The target was the ribonuclease VapC from Bacteroidota.

Target sequence (residues cited without a prefix): MAAEKIICDTDVIIDYFDTRKSRHEETRIILEQKIGFQHILISSITKMELISGANNKADLHKISKDINRFGVLLINPEINLRAIDLVQSYRLSHGLAIADAMIAATAIQTELKLFTYNIKDFKFISKLSLYKPE

Starting antibody Fv (heavy chain H: and light chain L:, each numbered sequentially): VH: QVQLVQSGAEVKKPGASVKVSCKASGYIFTLFAINWMRQAPGQGLEWMGWIDYFAKETKYADKFQGRVTFTLDTSISTAYMELSRLRSDDTAVYYCARDSEIRLAIAYWGQGTLVTVSS VL: DVVMTQSPLSLPVTLGQPASISCRSSQSLVYSNGINFLHWYLQKPGQSPQLLIYKASNRESGVPDRFSGSGSGTDFTLKISRVEAEDVGVYYCMQNLQEPYTFGQGTKLEIK

Modelled complex:
Amino acid sequence: MAAEKIICDTDVIIDYFDTRKSRHEETRIILEQKIGFQHILISSITKMELISGANNKADLHKISKDINRFGVLLINPEINLRAIDLVQSYRLSHGLAIADAMIAATAIQTELKLFTYNIKDFKFISKLSLYKPE
Amino acid sequence: QVQLVQSGAEVKKPGASVKVSCKASGYIFTLFAINWMRQAPGQGLEWMGWIDYFAKETKYADKFQGRVTFTLDTSISTAYMELSRLRSDDTAVYYCARDSEIRLAIAYWGQGTLVTVSS
Amino acid sequence: DVVMTQSPLSLPVTLGQPASISCRSSQSLVYSNGINFLHWYLQKPGQSPQLLIYKASNRESGVPDRFSGSGSGTDFTLKISRVEAEDVGVYYCMQNLQEPYTFGQGTKLEIK
Repeated sequence: MAAEKIICDTDVIIDYFDTRKSRHEETRIILEQKIGFQHILISSITKMELISGANNKADLHKISKDINRFGVLLINPEINLRAIDLVQSYRLSHGLAIADAMIAATAIQTELKLFTYNIKDFKFISKLSLYKPE
Repeated sequence: QVQLVQSGAEVKKPGASVKVSCKASGYIFTLFAINWMRQAPGQGLEWMGWIDYFAKETKYADKFQGRVTFTLDTSISTAYMELSRLRSDDTAVYYCARDSEIRLAIAYWGQGTLVTVSS
Repeated sequence: DVVMTQSPLSLPVTLGQPASISCRSSQSLVYSNGINFLHWYLQKPGQSPQLLIYKASNRESGVPDRFSGSGSGTDFTLKISRVEAEDVGVYYCMQNLQEPYTFGQGTKLEIK
């Protein structure tokens, strides 16, 4: 069986790198042992969210180096149009945030599963498949 | 929509080689493995292997190891299967097909390429 | 290698009647996460195989609900509740848990 390629949400990546997070060890095992780094992708939105957490240029360099190991899925017109449709469909009913719509659209349009700890923010999106590490 | 369009039918003599192309569209070509299968006339399906650009892995079924080579040209979203030292029992329709990560199955098939090996 | 055995190999059916195809594997197809890596394909005359059922029981998009898959481990079944003319072709089960991936011999469904 070929290993699954999985899109990881921002909260998963933060919990992987920040040893103070309560889910750090669990996340480390999932990313390193169950998925494997060569099969981990992040959306461009997640990349921007991670680098936006930098407080100075040294911080930015470290964050960029740390996440450089992951594949990055860029926005294209189809992803952007999908995100617009998701906002139209779910903003009023579920409060879908623009960033989450873009992340979900990336997963939908690439036909990949999204790994997130914020299940409630995504579970209502019918075309989105969520990764369940068990 | 995902499409896989294969090169046309070929007639070869025993001992020759054949290279079948598979042009992909409708998805990010480098994200998903391409599988190769064949089907001899009136017979069932046989898996030959897969190639995965993203994972940088290639697998060949043992039966074809040493005779088959899978390659990719990512600039034109095209996969290739080359089979060497052809025999008459290599006469078959050859298929490329793409994996689905959500279904965990081979999900999208090319139209097939008939390769006839005869003296 | 995992050997996939289908029965029957030839299945003449009267239009509107049910049909059932069995697939048995020489090894369990259940992965540690509970998923069965067993899939069903239909090859209509003159066409490429098309995915019907994935992971034992999930219908592919566009597949009519008269098709259903069941089973786990080593024994799997594809059922068609009411056969229609468009269902003619060869049905294959396939496993991709272990390489080499292997197919059943095929079951040729015909209208009698």

All structures and binding effects described here were predicted by computation, and none was measured.

The first mutant, I to F at position H:28, was predicted to bind about as avidly as the starting design. In CDR-H1, H:I28 only grazed T110. The phenylalanine could not be placed reliably, so its contacts were unknown, and the starting design was retained.

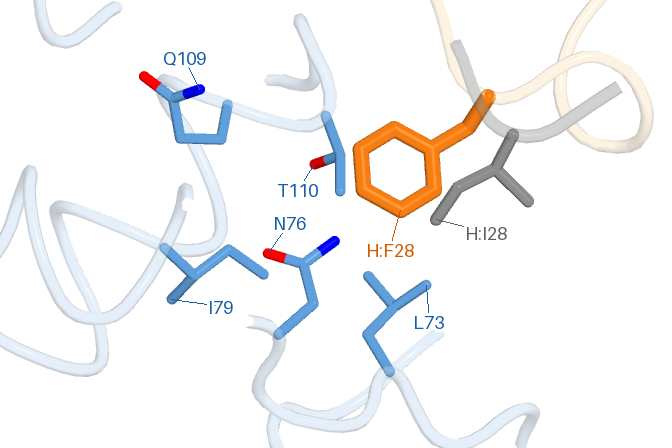
I to F at position H:28, with the old side chain in gray, the new one in orange and target residues including Q109 and T110 in blue. Here and below, any dashes link polar atoms that lie close in one sampled model; the text counts only contacts that most of the models share.

Following I to Y at position H:102, the target was expected to be bound worse than by the starting design. This CDR-H3 isoleucine rested against E111 and S129. Tyrosine may have been too bulky for that space, although its placement was too uncertain to tell. Isoleucine stayed.

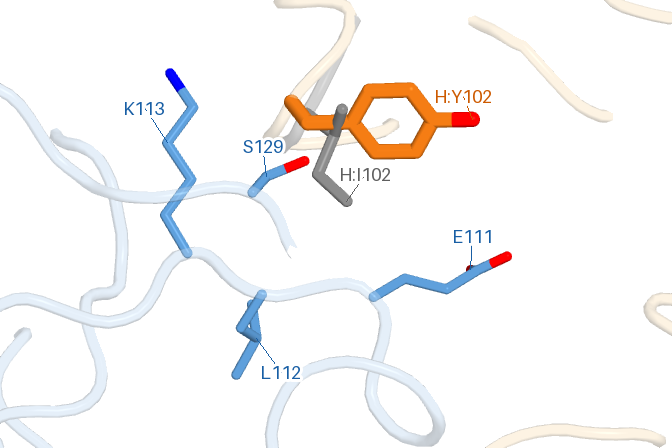
I to Y at position H:102, laid onto the earlier design's pose, near E111, L112, K113 and S129.

E to Q at position H:101 seemed to enhance predicted affinity. The CDR-H3 glutamate had formed a salt bridge with K5, hydrogen-bonded to its backbone and touched L112, but it also lay close to the negative charge of E4. Glutamine kept the backbone hydrogen bond and packed against both E4 and K5, suggesting that relief from repulsion outweighed the lost salt bridge. Elsewhere, H:L31 reached L41 and H:D99 reached M1, while H:L104 left E4. The replacement was carried forward.

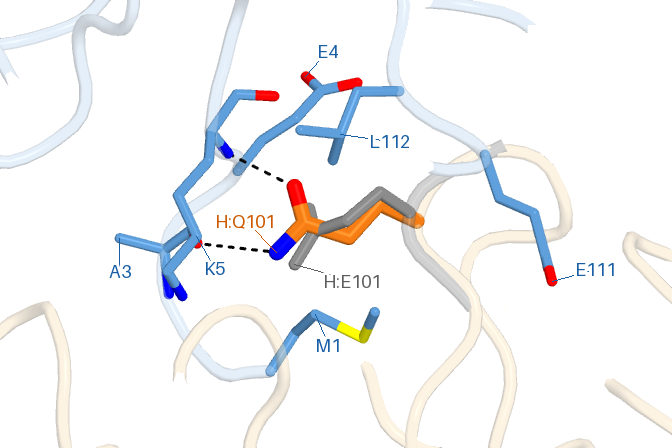
E to Q at position H:101, shown with E4, K5 and L112.

The mutant with F to L at position L:37 was predicted to bind more avidly than the best design so far. In that design, this CDR-L1 phenylalanine no longer made steady contact with the target, whereas leucine packed against M1. H:W50 also met M1, and L:E99 hydrogen-bonded to its backbone, though H:D99 lost contact with it. The smaller hydrophobic side chain probably let the target's N-terminus settle between the two chains. Leucine was kept.

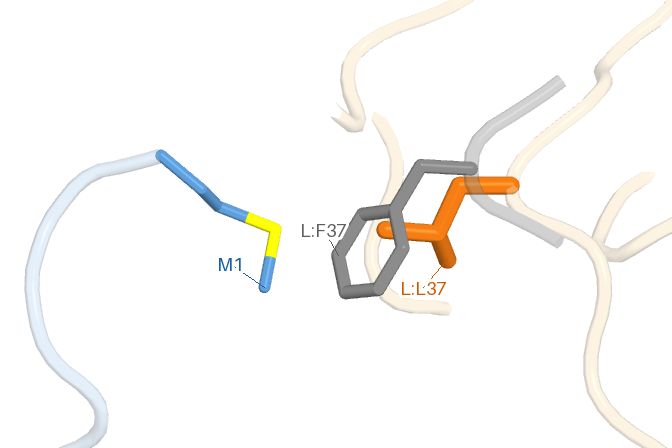
F to L at position L:37, beside M1.

After Q to T at position H:101, modelled binding was worse than for the best design so far. Threonine touched E4 and L112 but lacked glutamine's packing and hydrogen bond with K5, plausibly because it was too short to reach. H:W50 also lost M1. New contacts from H:I102 to S129 and from L:Y101 to the A2 backbone apparently did not compensate, and glutamine remained.

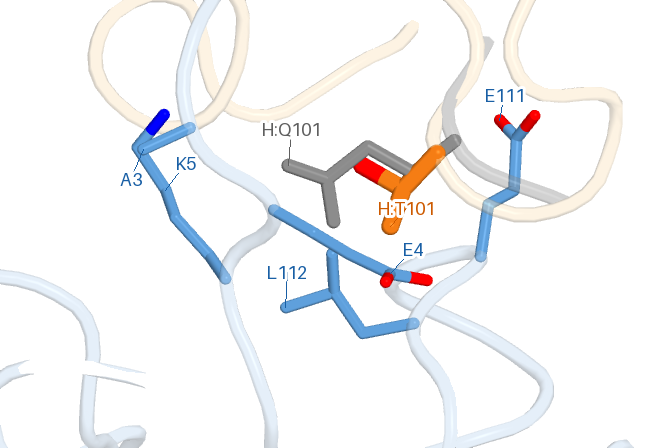
Q to T at position H:101, shown with E4, K5 and L112.

Y to F at position H:108 appeared to leave computed affinity intact. Removing the hydroxyl from this CDR-H3 residue ended its hydrogen bond to E111 and left it without a steady partner, while H:F54 gained contact with G71. The hydrogen bond may therefore have contributed little. The replacement was not adopted.

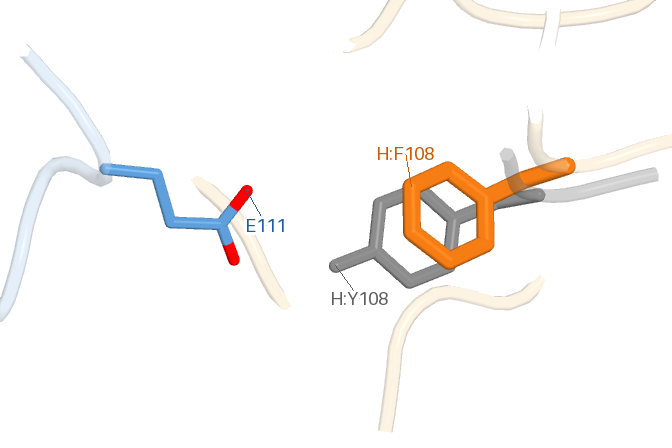
Y to F at position H:108, near E111.

The mutant combining F to Y at position H:54 with Q to L at position H:101 was predicted to bind far less avidly than the best design so far. H:F54, in CDR-H2, had nestled among K5, Q38, H39 and L41, where an added hydroxyl might have been hard to accommodate. Leucine at H:101 had no amide to preserve the hydrogen bond to the K5 backbone. Neither new residue was placed with confidence, and the loss could not be assigned to either alone. Both were dropped.

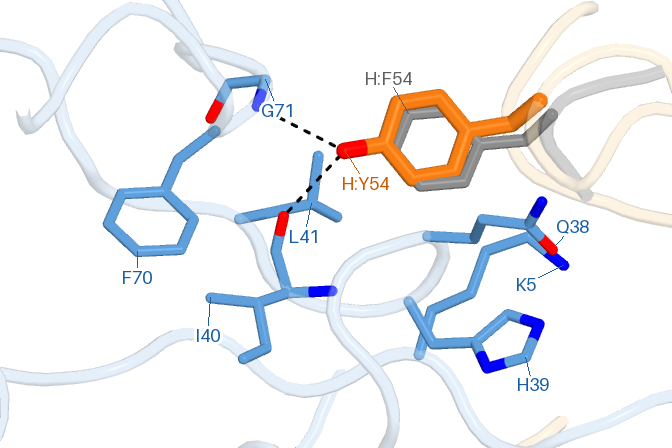
F to Y at position H:54, among K5, Q38, H39 and L41.

Following N to K at position L:33, the target was expected to be bound about as well as by the best design so far. Neither side chain at this CDR-L1 position engaged the target steadily, so the added positive charge apparently found no partner. Asparagine stayed.

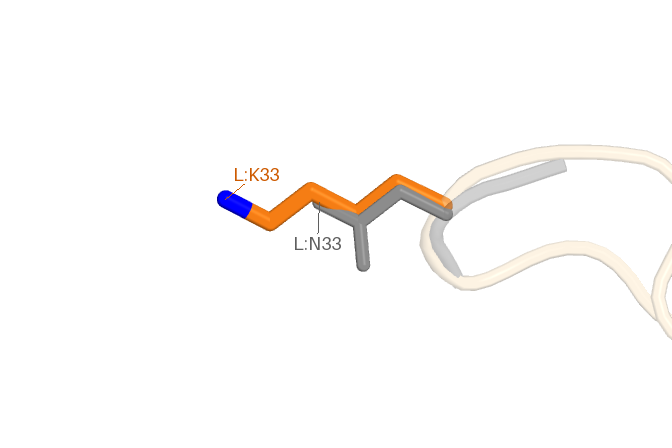
N to K at position L:33, with no target residue close enough to be drawn.

E to D at position L:99 seemed to preserve predicted affinity. The CDR-L3 glutamate had hydrogen-bonded to the backbone of M1, which the shorter aspartate only brushed. That bond thus looked dispensable, but the replacement offered no advantage and was set aside.

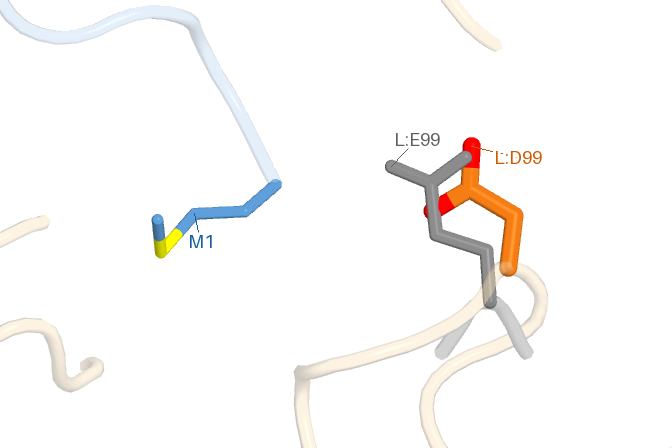
E to D at position L:99, beside M1.

The mutant with F to H at position H:32 was predicted to bind more avidly than the best design so far. This CDR-H1 phenylalanine had leaned on L112. Histidine instead hydrogen-bonded to the T110 backbone and packed against E111, so a polar ring seemed better suited to this junction of helix and loop. Contacts also appeared between H:I102 and S129, H:L104 and E4, and L:N33 and E134. Histidine was carried forward.

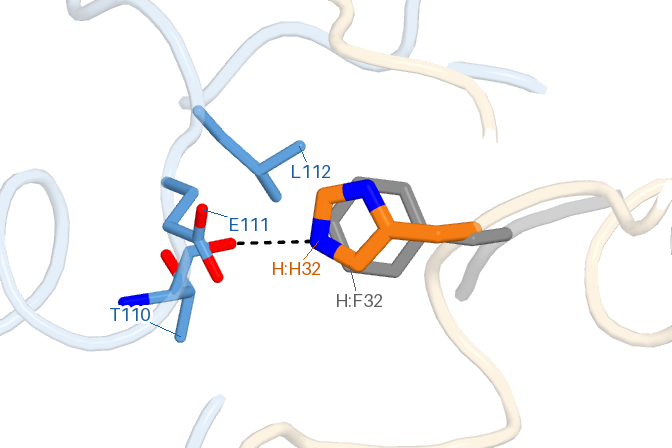
F to H at position H:32, shown with T110, E111 and L112.

After Y to H at position H:108, modelled binding was about equal to that of the best design so far. By this stage the tyrosine only skimmed E111, and histidine made no lasting contact. As with phenylalanine here, there appeared to be little to lose or gain, and tyrosine was retained.

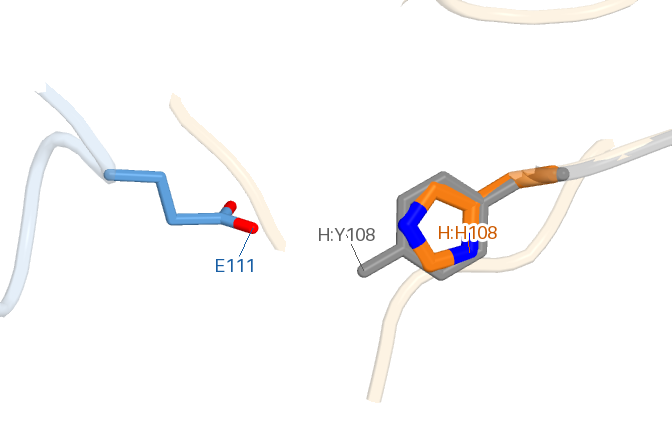
Y to H at position H:108, near E111.

L to P at position H:104, together with E to D at position L:99, appeared to leave computed affinity intact. The CDR-H3 leucine had packed against M1 and E4, and the glutamate had hydrogen-bonded to the M1 backbone. Both new residues merely grazed M1, and L:N33 lost E134. The contacts did not explain why these losses were tolerated. Neither replacement was kept.

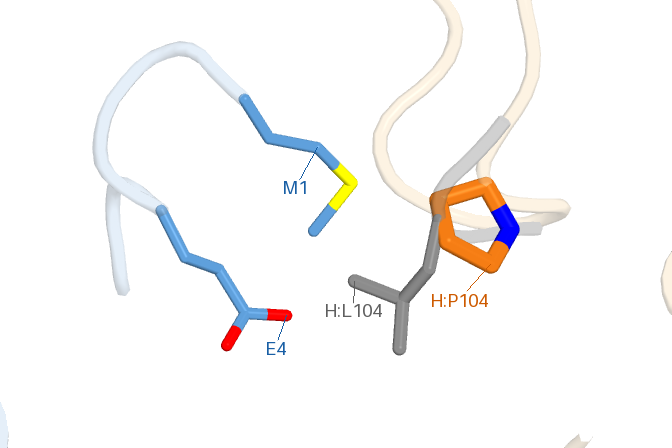
L to P at position H:104, beside M1 and E4.

The mutant with G to D at position L:34 was predicted to bind much as the best design so far did. Neither glycine nor aspartate at this CDR-L1 position held a contact with the target. The neighbouring L:N33 again lost E134, suggesting that this contact mattered little. Glycine remained.

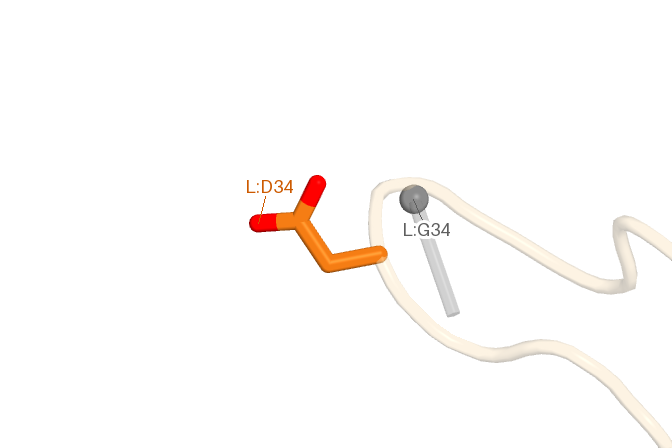
G to D at position L:34, with no target residue near enough to be shown.

Following I to F at position H:28 and A to V at position H:55, the target was expected to be bound better than by the best design so far. Where isoleucine had only brushed T110, phenylalanine lay against Q109 and T110. In CDR-H2, valine turned alanine's glancing contact with Q38 and H39 into firmer packing. Fuller coverage of these helical patches may have outweighed the loss of the M1 contacts made by H:W50 and L:E99. H:F28 alone had made no clear difference, but in an earlier background, and H:V55 was never introduced alone, so neither could take sole credit. Both were carried forward.

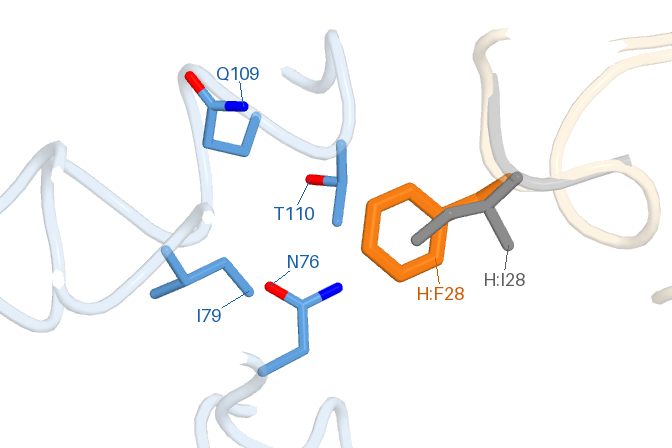
I to F at position H:28, shown with N76, I79, Q109 and T110.

H to F at position H:32 seemed to diminish predicted affinity greatly. The restored phenylalanine packed against E111 and L112 but could not make histidine's hydrogen bond to the T110 backbone, and H:V55 lost Q38. This agreed with the earlier replacement in the opposite direction and supported the inference that the hydrogen bond was worth more than hydrophobic contact here. Histidine stayed.

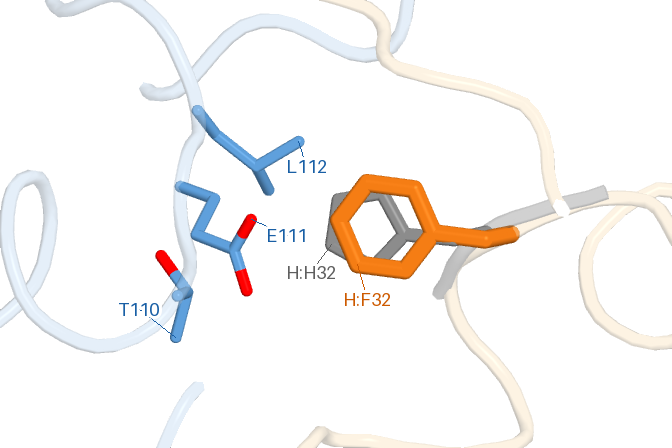
H to F at position H:32, near T110, E111 and L112.

The mutant with L to F at position H:104 was predicted to bind about as avidly as the best design so far. Phenylalanine met M1 and E4 just as leucine had, while H:V55 slipped away from Q38. The larger ring found no new partner, and leucine was retained.

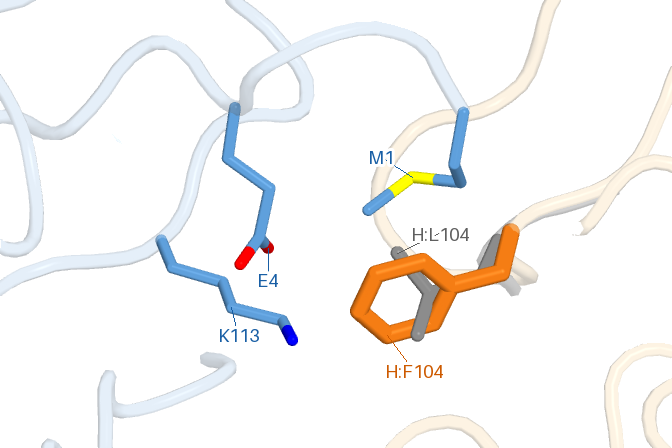
L to F at position H:104, shown with M1, E4 and K113.

After V to L at position H:55, modelled binding was on a par with that of the best design so far. Leucine kept valine's contacts with Q38 and H39 and also reached K5. Valine may already have supplied the useful packing at this site, and it stayed.

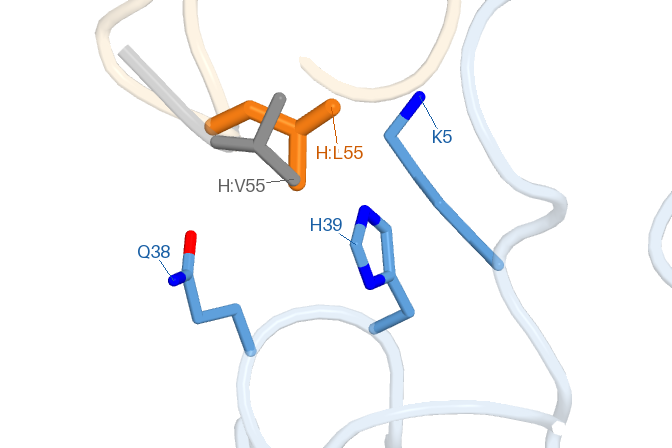
V to L at position H:55, beside K5, Q38 and H39.

The best design overall carried E to Q at position H:101, F to L at position L:37, F to H at position H:32, I to F at position H:28 and A to V at position H:55. It was predicted to bind far better than the starting design, and its interface was modelled with confidence.

Final sequence: VH: QVQLVQSGAEVKKPGASVKVSCKASGYFFTLHAINWMRQAPGQGLEWMGWIDYFVKETKYADKFQGRVTFTLDTSISTAYMELSRLRSDDTAVYYCARDSQIRLAIAYWGQGTLVTVSS VL: DVVMTQSPLSLPVTLGQPASISCRSSQSLVYSNGINLLHWYLQKPGQSPQLLIYKASNRESGVPDRFSGSGSGTDFTLKISRVEAEDVGVYYCMQNLQEPYTFGQGTKLEIK

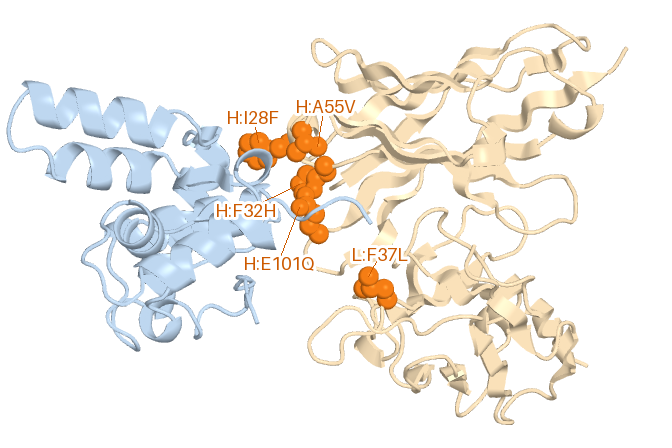
The whole final complex, with the target in pale blue, the binder in pale orange and the side chains that differ from the start as orange spheres.

The predictions favored polar side chains able to hydrogen-bond to the target's backbone, namely glutamine at H:101 for K5 and histidine at H:32 for T110. They also favored leucine over phenylalanine at L:37, against M1, and the pairing of an aromatic ring at H:28, over Q109 and T110, with a branched aliphatic residue at H:55, over Q38 and H39. Valine and leucine served about equally there. H:I102 supplied packing against E111, L112 and S129, as H:F54 did against K5 and L41. The salt bridges from H:D52 to K5 and from H:R98 to E111, and the backbone hydrogen bond from H:L31 to K5, were present in both the starting and final models, though those residues were never varied.

The predictions disfavored a negative charge at H:101 beside E4, the shorter threonine at that position, phenylalanine at H:32, tyrosine at H:102, and tyrosine at H:54 combined with leucine at H:101. The replacements tried at H:104, H:108, L:33, L:34 and L:99 scarcely changed expected binding. Above all, the models favored a binder that reached the backbone at K5 and T110, kept like charge away from E4 and surrounded those polar contacts with well-fitting hydrophobic side chains.